The target is an anti-sigma factor antagonist from Planctomycetota.

Target sequence: MSGLQCQVRRHDKGFVARLAGTFGSAEAGTLDQELVPALGAAPGRVILDLSGLEMLGSAGVGAMLKLRRKVDEAGGKLVLADVPENIMKILEFSELHRVFTTAMSVDSAMHD

Starting nanobody, numbered sequentially along the chain: EVQLVESGGGLVQAGGSLRLSCVASGISIEDSLLAWYRQPPGNERDWVATILDDDLYYADSVKGRFTVSRDNAKNTLYLQMNSLEPEDTATYYCWDYEYSIWGQGTLVTVSS

The predicted pose of the binder on its target:
Amino acid sequence: MSGLQCQVRRHDKGFVARLAGTFGSAEAGTLDQELVPALGAAPGRVILDLSGLEMLGSAGVGAMLKLRRKVDEAGGKLVLADVPENIMKILEFSELHRVFTTAMSVDSAMHD
Amino acid sequence: EVQLVESGGGLVQAGGSLRLSCVASGISIEDSLLAWYRQPPGNERDWVATILDDDLYYADSVKGRFTVSRDNAKNTLYLQMNSLEPEDTATYYCWDYEYSIWGQGTLVTVSS
């Protein structure tokens, strides 16, 4: 399978979405198509598990910023968990690491 | 071939204004994640600003004085620099996230 896989599951504090593969312009709509409809009006804590992410392009960053705004507006919180080192360095280089909330793991993102 | 070419640098007195341009070729800057950096003489490159879609982020040292914009028809990114200070003296670079490409830089010298 090419592109981005998005596997969504509900959790008692909200949602976990595991992203695997490539997240570029061809995949820019995946979160709107596969995650956003599942969240409902009160999404709670939305955790993106990025451990399987191989590449994050600018369109993928844009999609995640859009998701963050939607979740914030609904009173929830978006958390990026298990961000691969190469992707974290690029986010730090562009200073977008300050915009996103990150956690070392999905478990820590869920349990405070 | 992807290229970024900065221009508009020069000598300006403190308190003055200058507008830098970054012309892109080989990519469309519409929806691109782009950033401005500067490298003061003898120092490392410092982040100045990032733009993606309608999202704008600025370093604290330039907030309120610098404005990023783009002209999609000209495929050009701009940095409007107002209230310039000697500390703003640097070579200014534009950078593209997708390809990790830098321009050649344009020198700004702010005299006291």

Every structure and binding outcome here comes from prediction, and none from measurement.

The first variant combines T50Y and L52I in the binder's CDR2. Thr50 hydrogen-bonds to the backbone of target Ser94, and Leu52 rests against target Val61 and Gly62. The pair is predicted to weaken binding, so the starting design remains the parent sequence. No reliable pose emerges. Tyrosine may be too bulky for the threonine's place, but the two mutations are not separated.

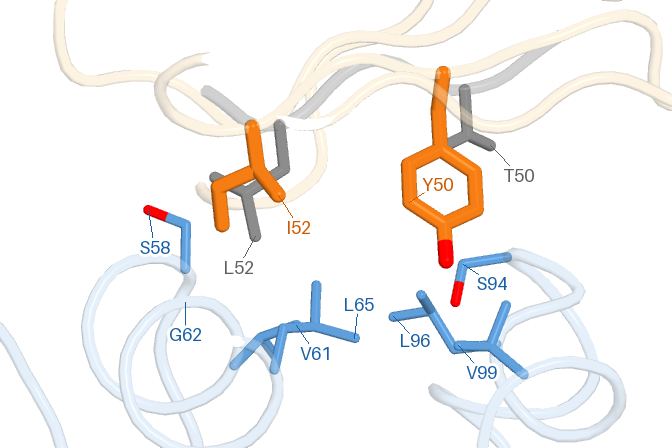
T50Y and L52I, with old side chains in gray, new ones in orange, and target residues including Val61, Gly62 and Ser94 in blue. Each close-up shows one of several predicted models, with close polar atoms joined by dashes; the description keeps to bonds found in a majority of the models.

D55F replaces a CDR2 aspartate that touches target Leu65 and forms a salt bridge with target Arg69. The mutation is predicted to strengthen binding greatly and enters the parent sequence. Phe55 lies across Leu65, Lys66 and Arg69 on a target helix, while binder Asp54 takes over the salt bridge. The likely benefit is that the ring covers the leucine and the hydrocarbon stems of the basic residues without sacrificing the charge pairing.

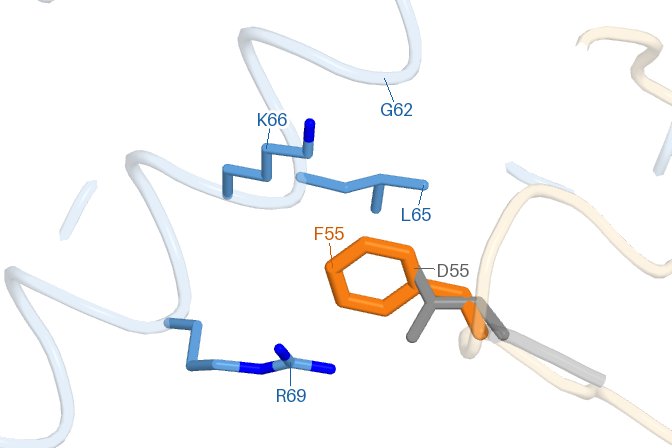
D55F beside target Leu65, Lys66 and Arg69.

L33I changes the CDR1 leucine that contacts target Val61, and F55S takes the ring away from target Leu65, Lys66 and Arg69. Together they are predicted to weaken binding sharply, and both are dropped. The complex is too uncertain to assign contacts. Serine probably leaves the helix uncovered, and isoleucine's branching near the backbone may add to the cost.

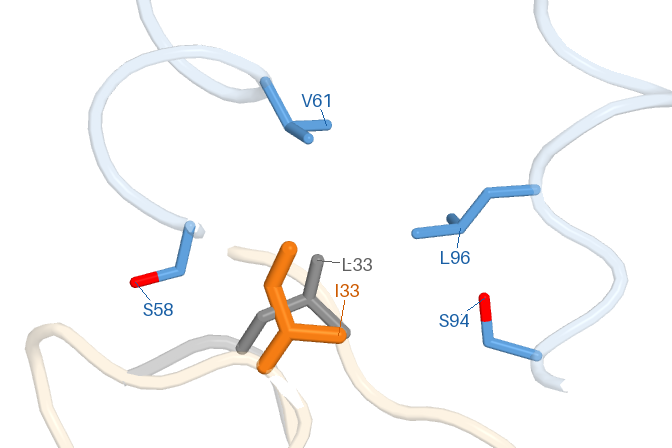
L33I among target Ser58, Val61, Ser94 and Leu96.

Binder Tyr57 sits against target Leu96 and Val99, and Y57V shortens it. Predicted binding is much weaker, so the tyrosine stays. Val57 makes no consistent contact, and binder Phe55 trades target Lys66 and Arg69 for Val99. Although hydrophobic, valine seems too short to reach this patch, and the vacancy may draw the neighbouring ring out of place.

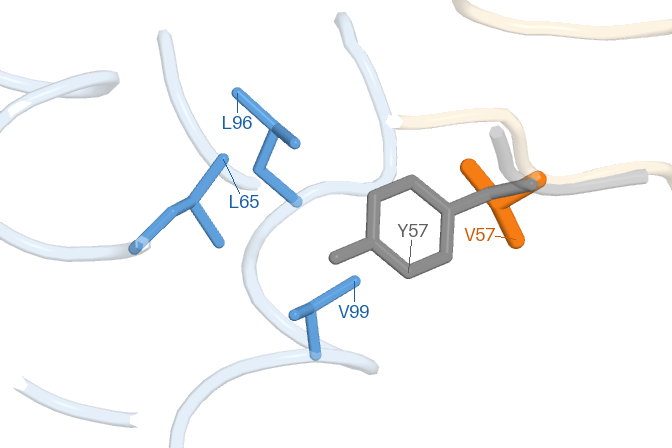
Y57V facing target Leu65, Leu96 and Val99.

L52I is next paired with E98D. Binder Leu52 touches target Val61 and Gly62, while Glu98 in CDR3 hydrogen-bonds to the backbone and side chain of target Ser58. This variant is predicted to strengthen binding and becomes the parent sequence. Both new residues keep the old contacts and also nestle against Ser58, as does binder Leu33. The shorter acid may allow a closer fit, though neither mutation can be credited alone. That Ile52 is accepted here points toward T50Y as the earlier liability.

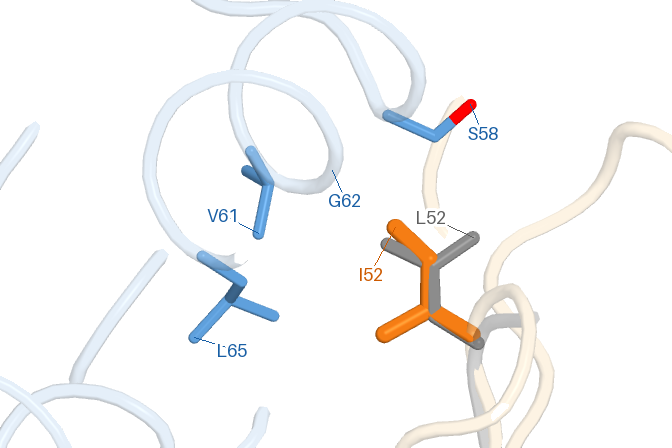
L52I next to target Ser58, Val61 and Gly62.

F55L puts an aliphatic side chain where the ring spans target Leu65, Lys66 and Arg69. It is predicted to weaken binding and is not kept. Leu55 reaches only Leu65, and a salt bridge between binder Asp53 and target Lys66 disappears. Hydrophobicity alone appears insufficient, and the breadth of the ring probably matters.

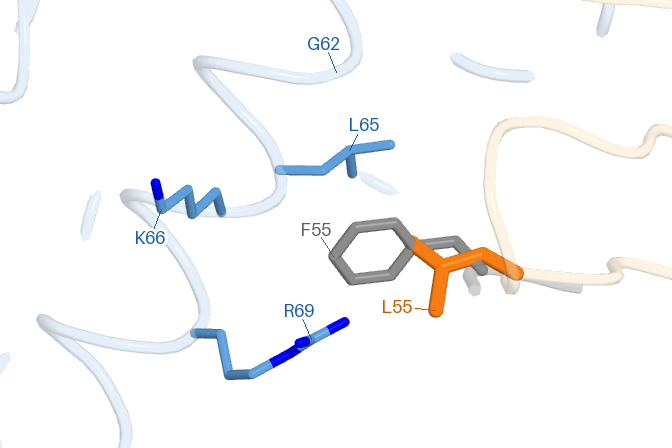
F55L alongside target Leu65, Lys66 and Arg69.

Y57F removes the hydroxyl from the tyrosine lying on target Leu96 and Val99. Predicted binding is essentially unchanged, and the parent sequence retains Tyr57. Phe57 holds both contacts and adds target Leu65, while binder Thr50 loses its hydrogen bond and binder Tyr37 its packing against target Phe93. Read alongside Y57V, this suggests that the ring does the work and the hydroxyl is dispensable.

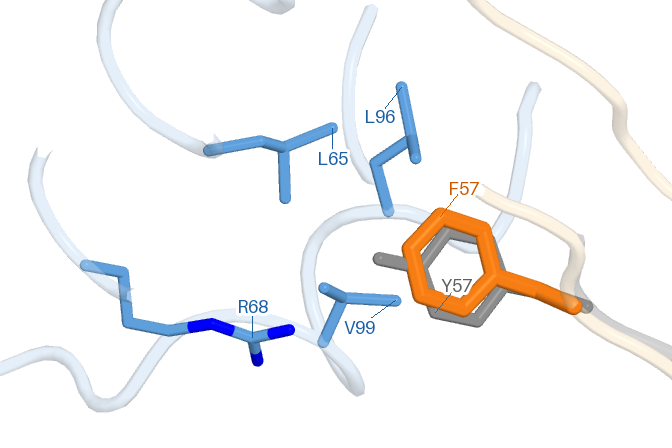
Y57F with target Leu65, Arg68, Leu96 and Val99.

F55M and Y97N replace the ring on the target helix and a CDR3 tyrosine. Tyr97 hydrogen-bonds to the backbone of target Leu56 and contacts target Gly57, Ser58 and Ile90. The combination is predicted to weaken binding substantially and is set aside. Met55 keeps only target Leu65, Asn97 merely grazes the tyrosine's former partners, and binder Trp102 loses target Phe93. The reduced coverage at position 55 resembles that of F55L and plausibly explains part of the loss.

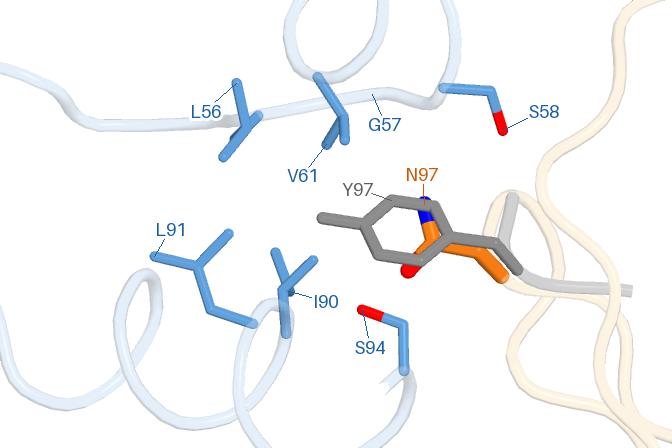
Y97N near target Leu56, Gly57, Ser58 and Ile90.

Binder Asp98 hydrogen-bonds to both the backbone and the hydroxyl of target Ser58, and D98L swaps it for a nonpolar residue of similar shape. A large drop in binding is predicted, so Asp98 remains. The variant cannot be placed on the target with confidence. Leucine's side chain cannot accept hydrogen bonds, which suggests that this polar attachment, available to either acid, is important.

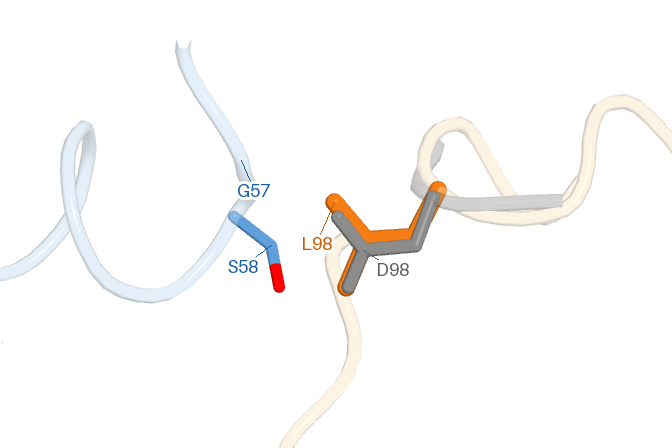
D98L laid onto the parent's pose, beside target Gly57 and Ser58.

F55N and Y97Q introduce amides where Phe55 covers the target helix and Tyr97 meets target Leu56 through Ser58 and Ile90. These mutations are predicted to weaken binding markedly, and neither is kept. Asn55 touches target Leu65 and hydrogen-bonds to Arg69, and Gln97 preserves the Leu56 bond and the Ile90 contact. However, target Lys66 loses its contact with position 55 and its salt bridge to binder Asp53. Hydrogen bonds apparently do not make up for the lost coverage.

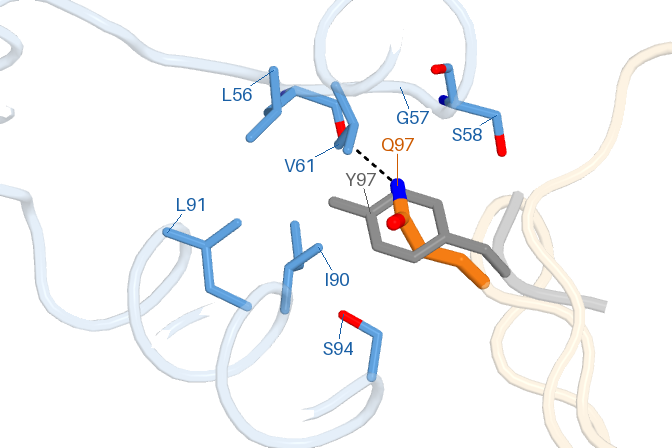
Y97Q beside target Leu56, Ser58 and Ile90.

In CDR1, S32Y enlarges a serine that only brushes target Ser58, and L33N replaces the leucine against target Ser58 and Val61. The prediction is for far weaker binding, leaving the parent sequence as it is. There is no dependable pose to inspect. Crowding by the tyrosine, a polar amide beside the valine, or both could be responsible.

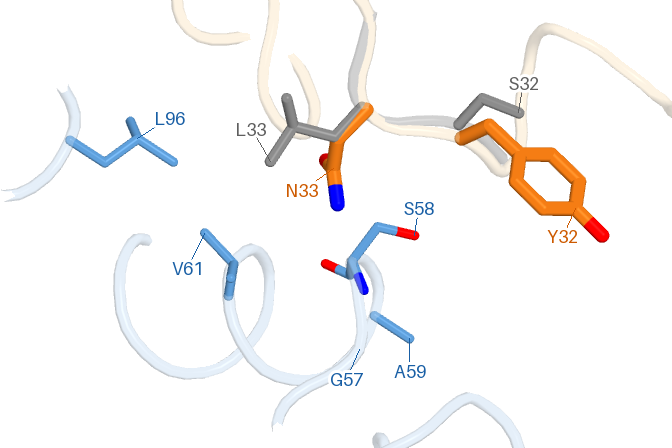
S32Y and L33N laid onto the parent's pose, near target Ser58, Ala59 and Val61.

D54E lengthens the acid paired with target Arg69, while Y97A removes the ring that reaches target Leu56, Gly57, Ser58 and Ile90. The variant is predicted to strengthen binding, and both mutations are carried forward. Glu54 keeps the salt bridge, and Ala97 has no lasting contact. Binder Leu33 gains a backbone hydrogen bond to target Ser58 and contacts with Ser94 and Leu96, while binder Ile52 leaves target Val61 and Gly62. Removing the ring may let Leu33 settle closer, though the longer acid could also contribute. Since Tyr97 can be spared, losing Phe55 looks the likelier problem in the earlier variants that changed both.

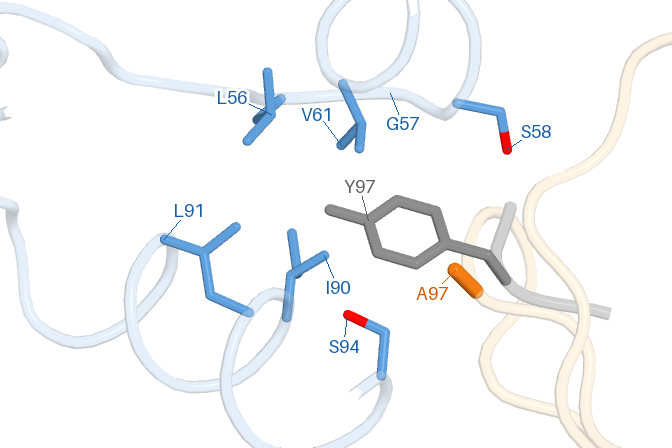
Y97A among target Leu56, Ser58, Ile90 and Ser94.

L33H alters the leucine now surrounded by target Ser58, Val61, Ser94 and Leu96, and T50A removes the hydroxyl bonded to the backbone of that same Ser94. Binding is predicted to weaken severely, and the pair is discarded. The modelled complex is unreliable, but burying a polar ring and deleting a hydrogen bond are both plausible costs.

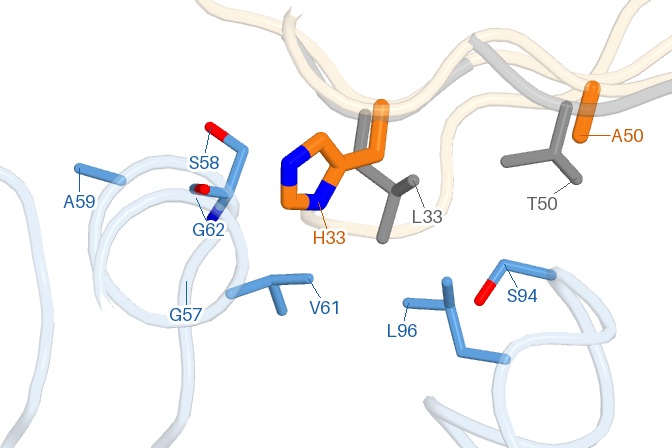
L33H and T50A with target Ser58, Val61, Ser94 and Leu96.

E54R reverses the charge of the acid paired with target Arg69, and Y57N removes the ring from target Leu96 and Val99. The pair is predicted to weaken binding and is dropped. Arg54 finds no stable partner, Asn57 hardly reaches target Glu95 and Val99, and binder Phe55 shifts from target Lys66 and Arg69 to Leu96 and Val99. This echoes Y57V, and charge repulsion may contribute, though the contacts do not explain why the loss is smaller here.

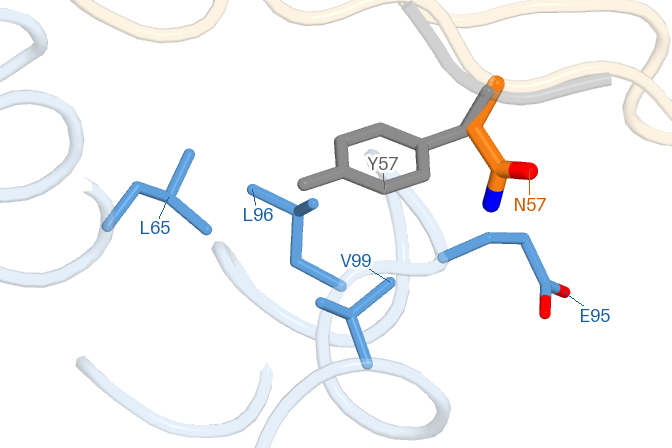
Y57N facing target Glu95, Leu96 and Val99.

L33N places an amide where the leucine meets target Ser58, Val61, Ser94 and Leu96, and I52L reverts a residue that now touches only target Ser58. This is predicted to weaken binding greatly, so the parent sequence stands. No trustworthy pose is found. Because Leu52 is compatible with binding in earlier models, suspicion falls mainly on the loss of nonpolar surface at position 33.

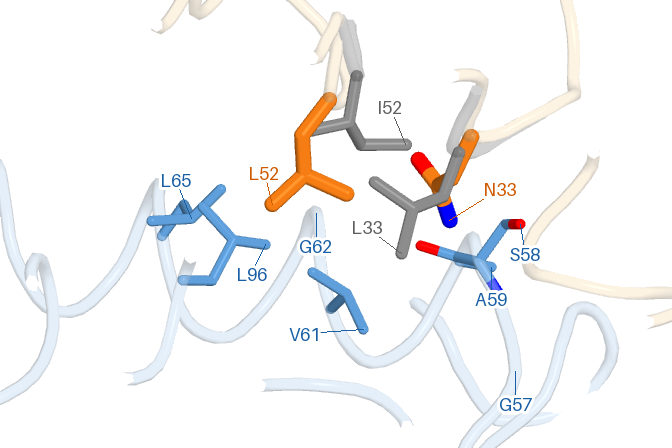
L33N and I52L laid onto the parent's pose, with target Ser58, Val61, Gly62 and Leu96.

L33Q and E54Q put glutamines in place of the leucine contacting target Ser58, Val61, Ser94 and Leu96 and the acid paired with target Arg69. Predicted binding falls steeply, and neither is adopted. Gln33 holds on to Ser58 and hydrogen-bonds to Ser94 but gives up Val61 and Leu96. Gln54 only skims target Lys66 and Arg69. The lost hydrophobic contacts and the lost salt bridge may both count.

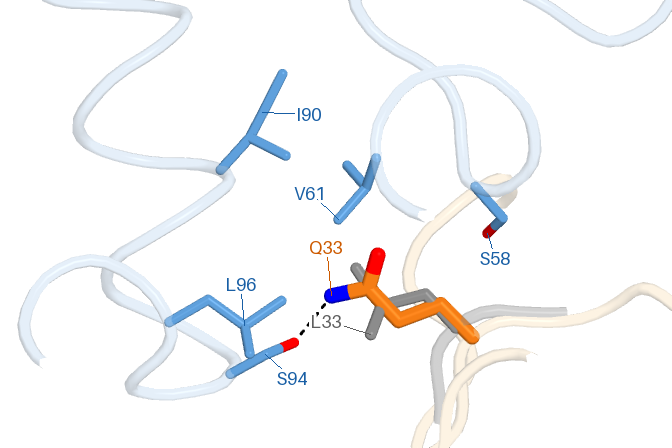
L33Q among target Ser58, Val61, Ser94 and Leu96.

I52P and F55M change the isoleucine against target Ser58 and the ring over target Leu65, Lys66 and Arg69. They are predicted to weaken binding heavily and are not retained. With the pose unresolved, the reasons are conjecture: proline may distort CDR2, and methionine may again cover too little of the helix.

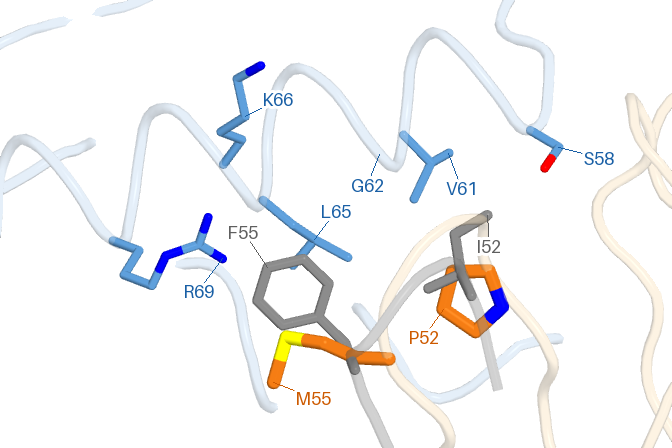
I52P and F55M along target Ser58, Leu65, Lys66 and Arg69.

The best design carries L52I, D54E, D55F, Y97A and E98D. Its interface is modelled with confidence, and it is predicted to bind far more strongly than the starting nanobody.

Final sequence: EVQLVESGGGLVQAGGSLRLSCVASGISIEDSLLAWYRQPPGNERDWVATIIDEFLYYADSVKGRFTVSRDNAKNTLYLQMNSLEPEDTATYYCWDADYSIWGQGTLVTVSS

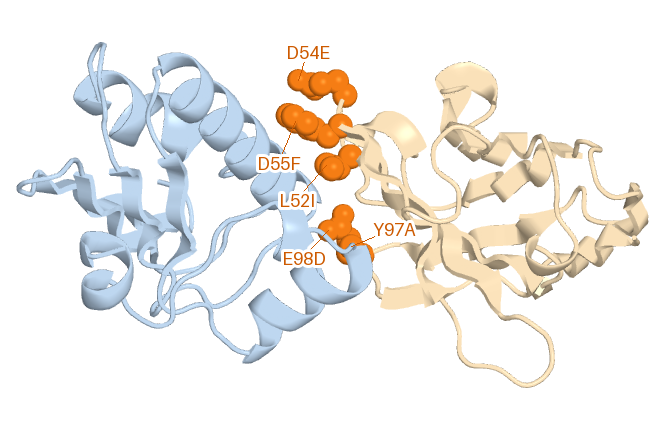
The final complex, with the target in pale blue, the binder in pale orange and the mutated side chains as orange spheres.

The predictions favor aromatic rings at binder positions 55 and 57: phenylalanine across target Leu65, Lys66 and Arg69, and tyrosine or phenylalanine on target Leu96 and Val99. They favor an acid at binder position 98 for target Ser58 and, on evidence from paired mutations, leucine at 33 against target Val61 and Leu96, threonine at 50 for target Ser94, and an acid at 54 for target Arg69. Binder Asp53 pairs with target Lys66, and binder Tyr37, Trp95 and Trp102 surround target Phe93, though none of these is varied. Position 52 accepts leucine or isoleucine, and 97 can be small. The changes to avoid are losing either ring, a nonpolar residue at 98 and, less certainly, polar residues at 33, bulk at 50, proline at 52 and positive charge at 54.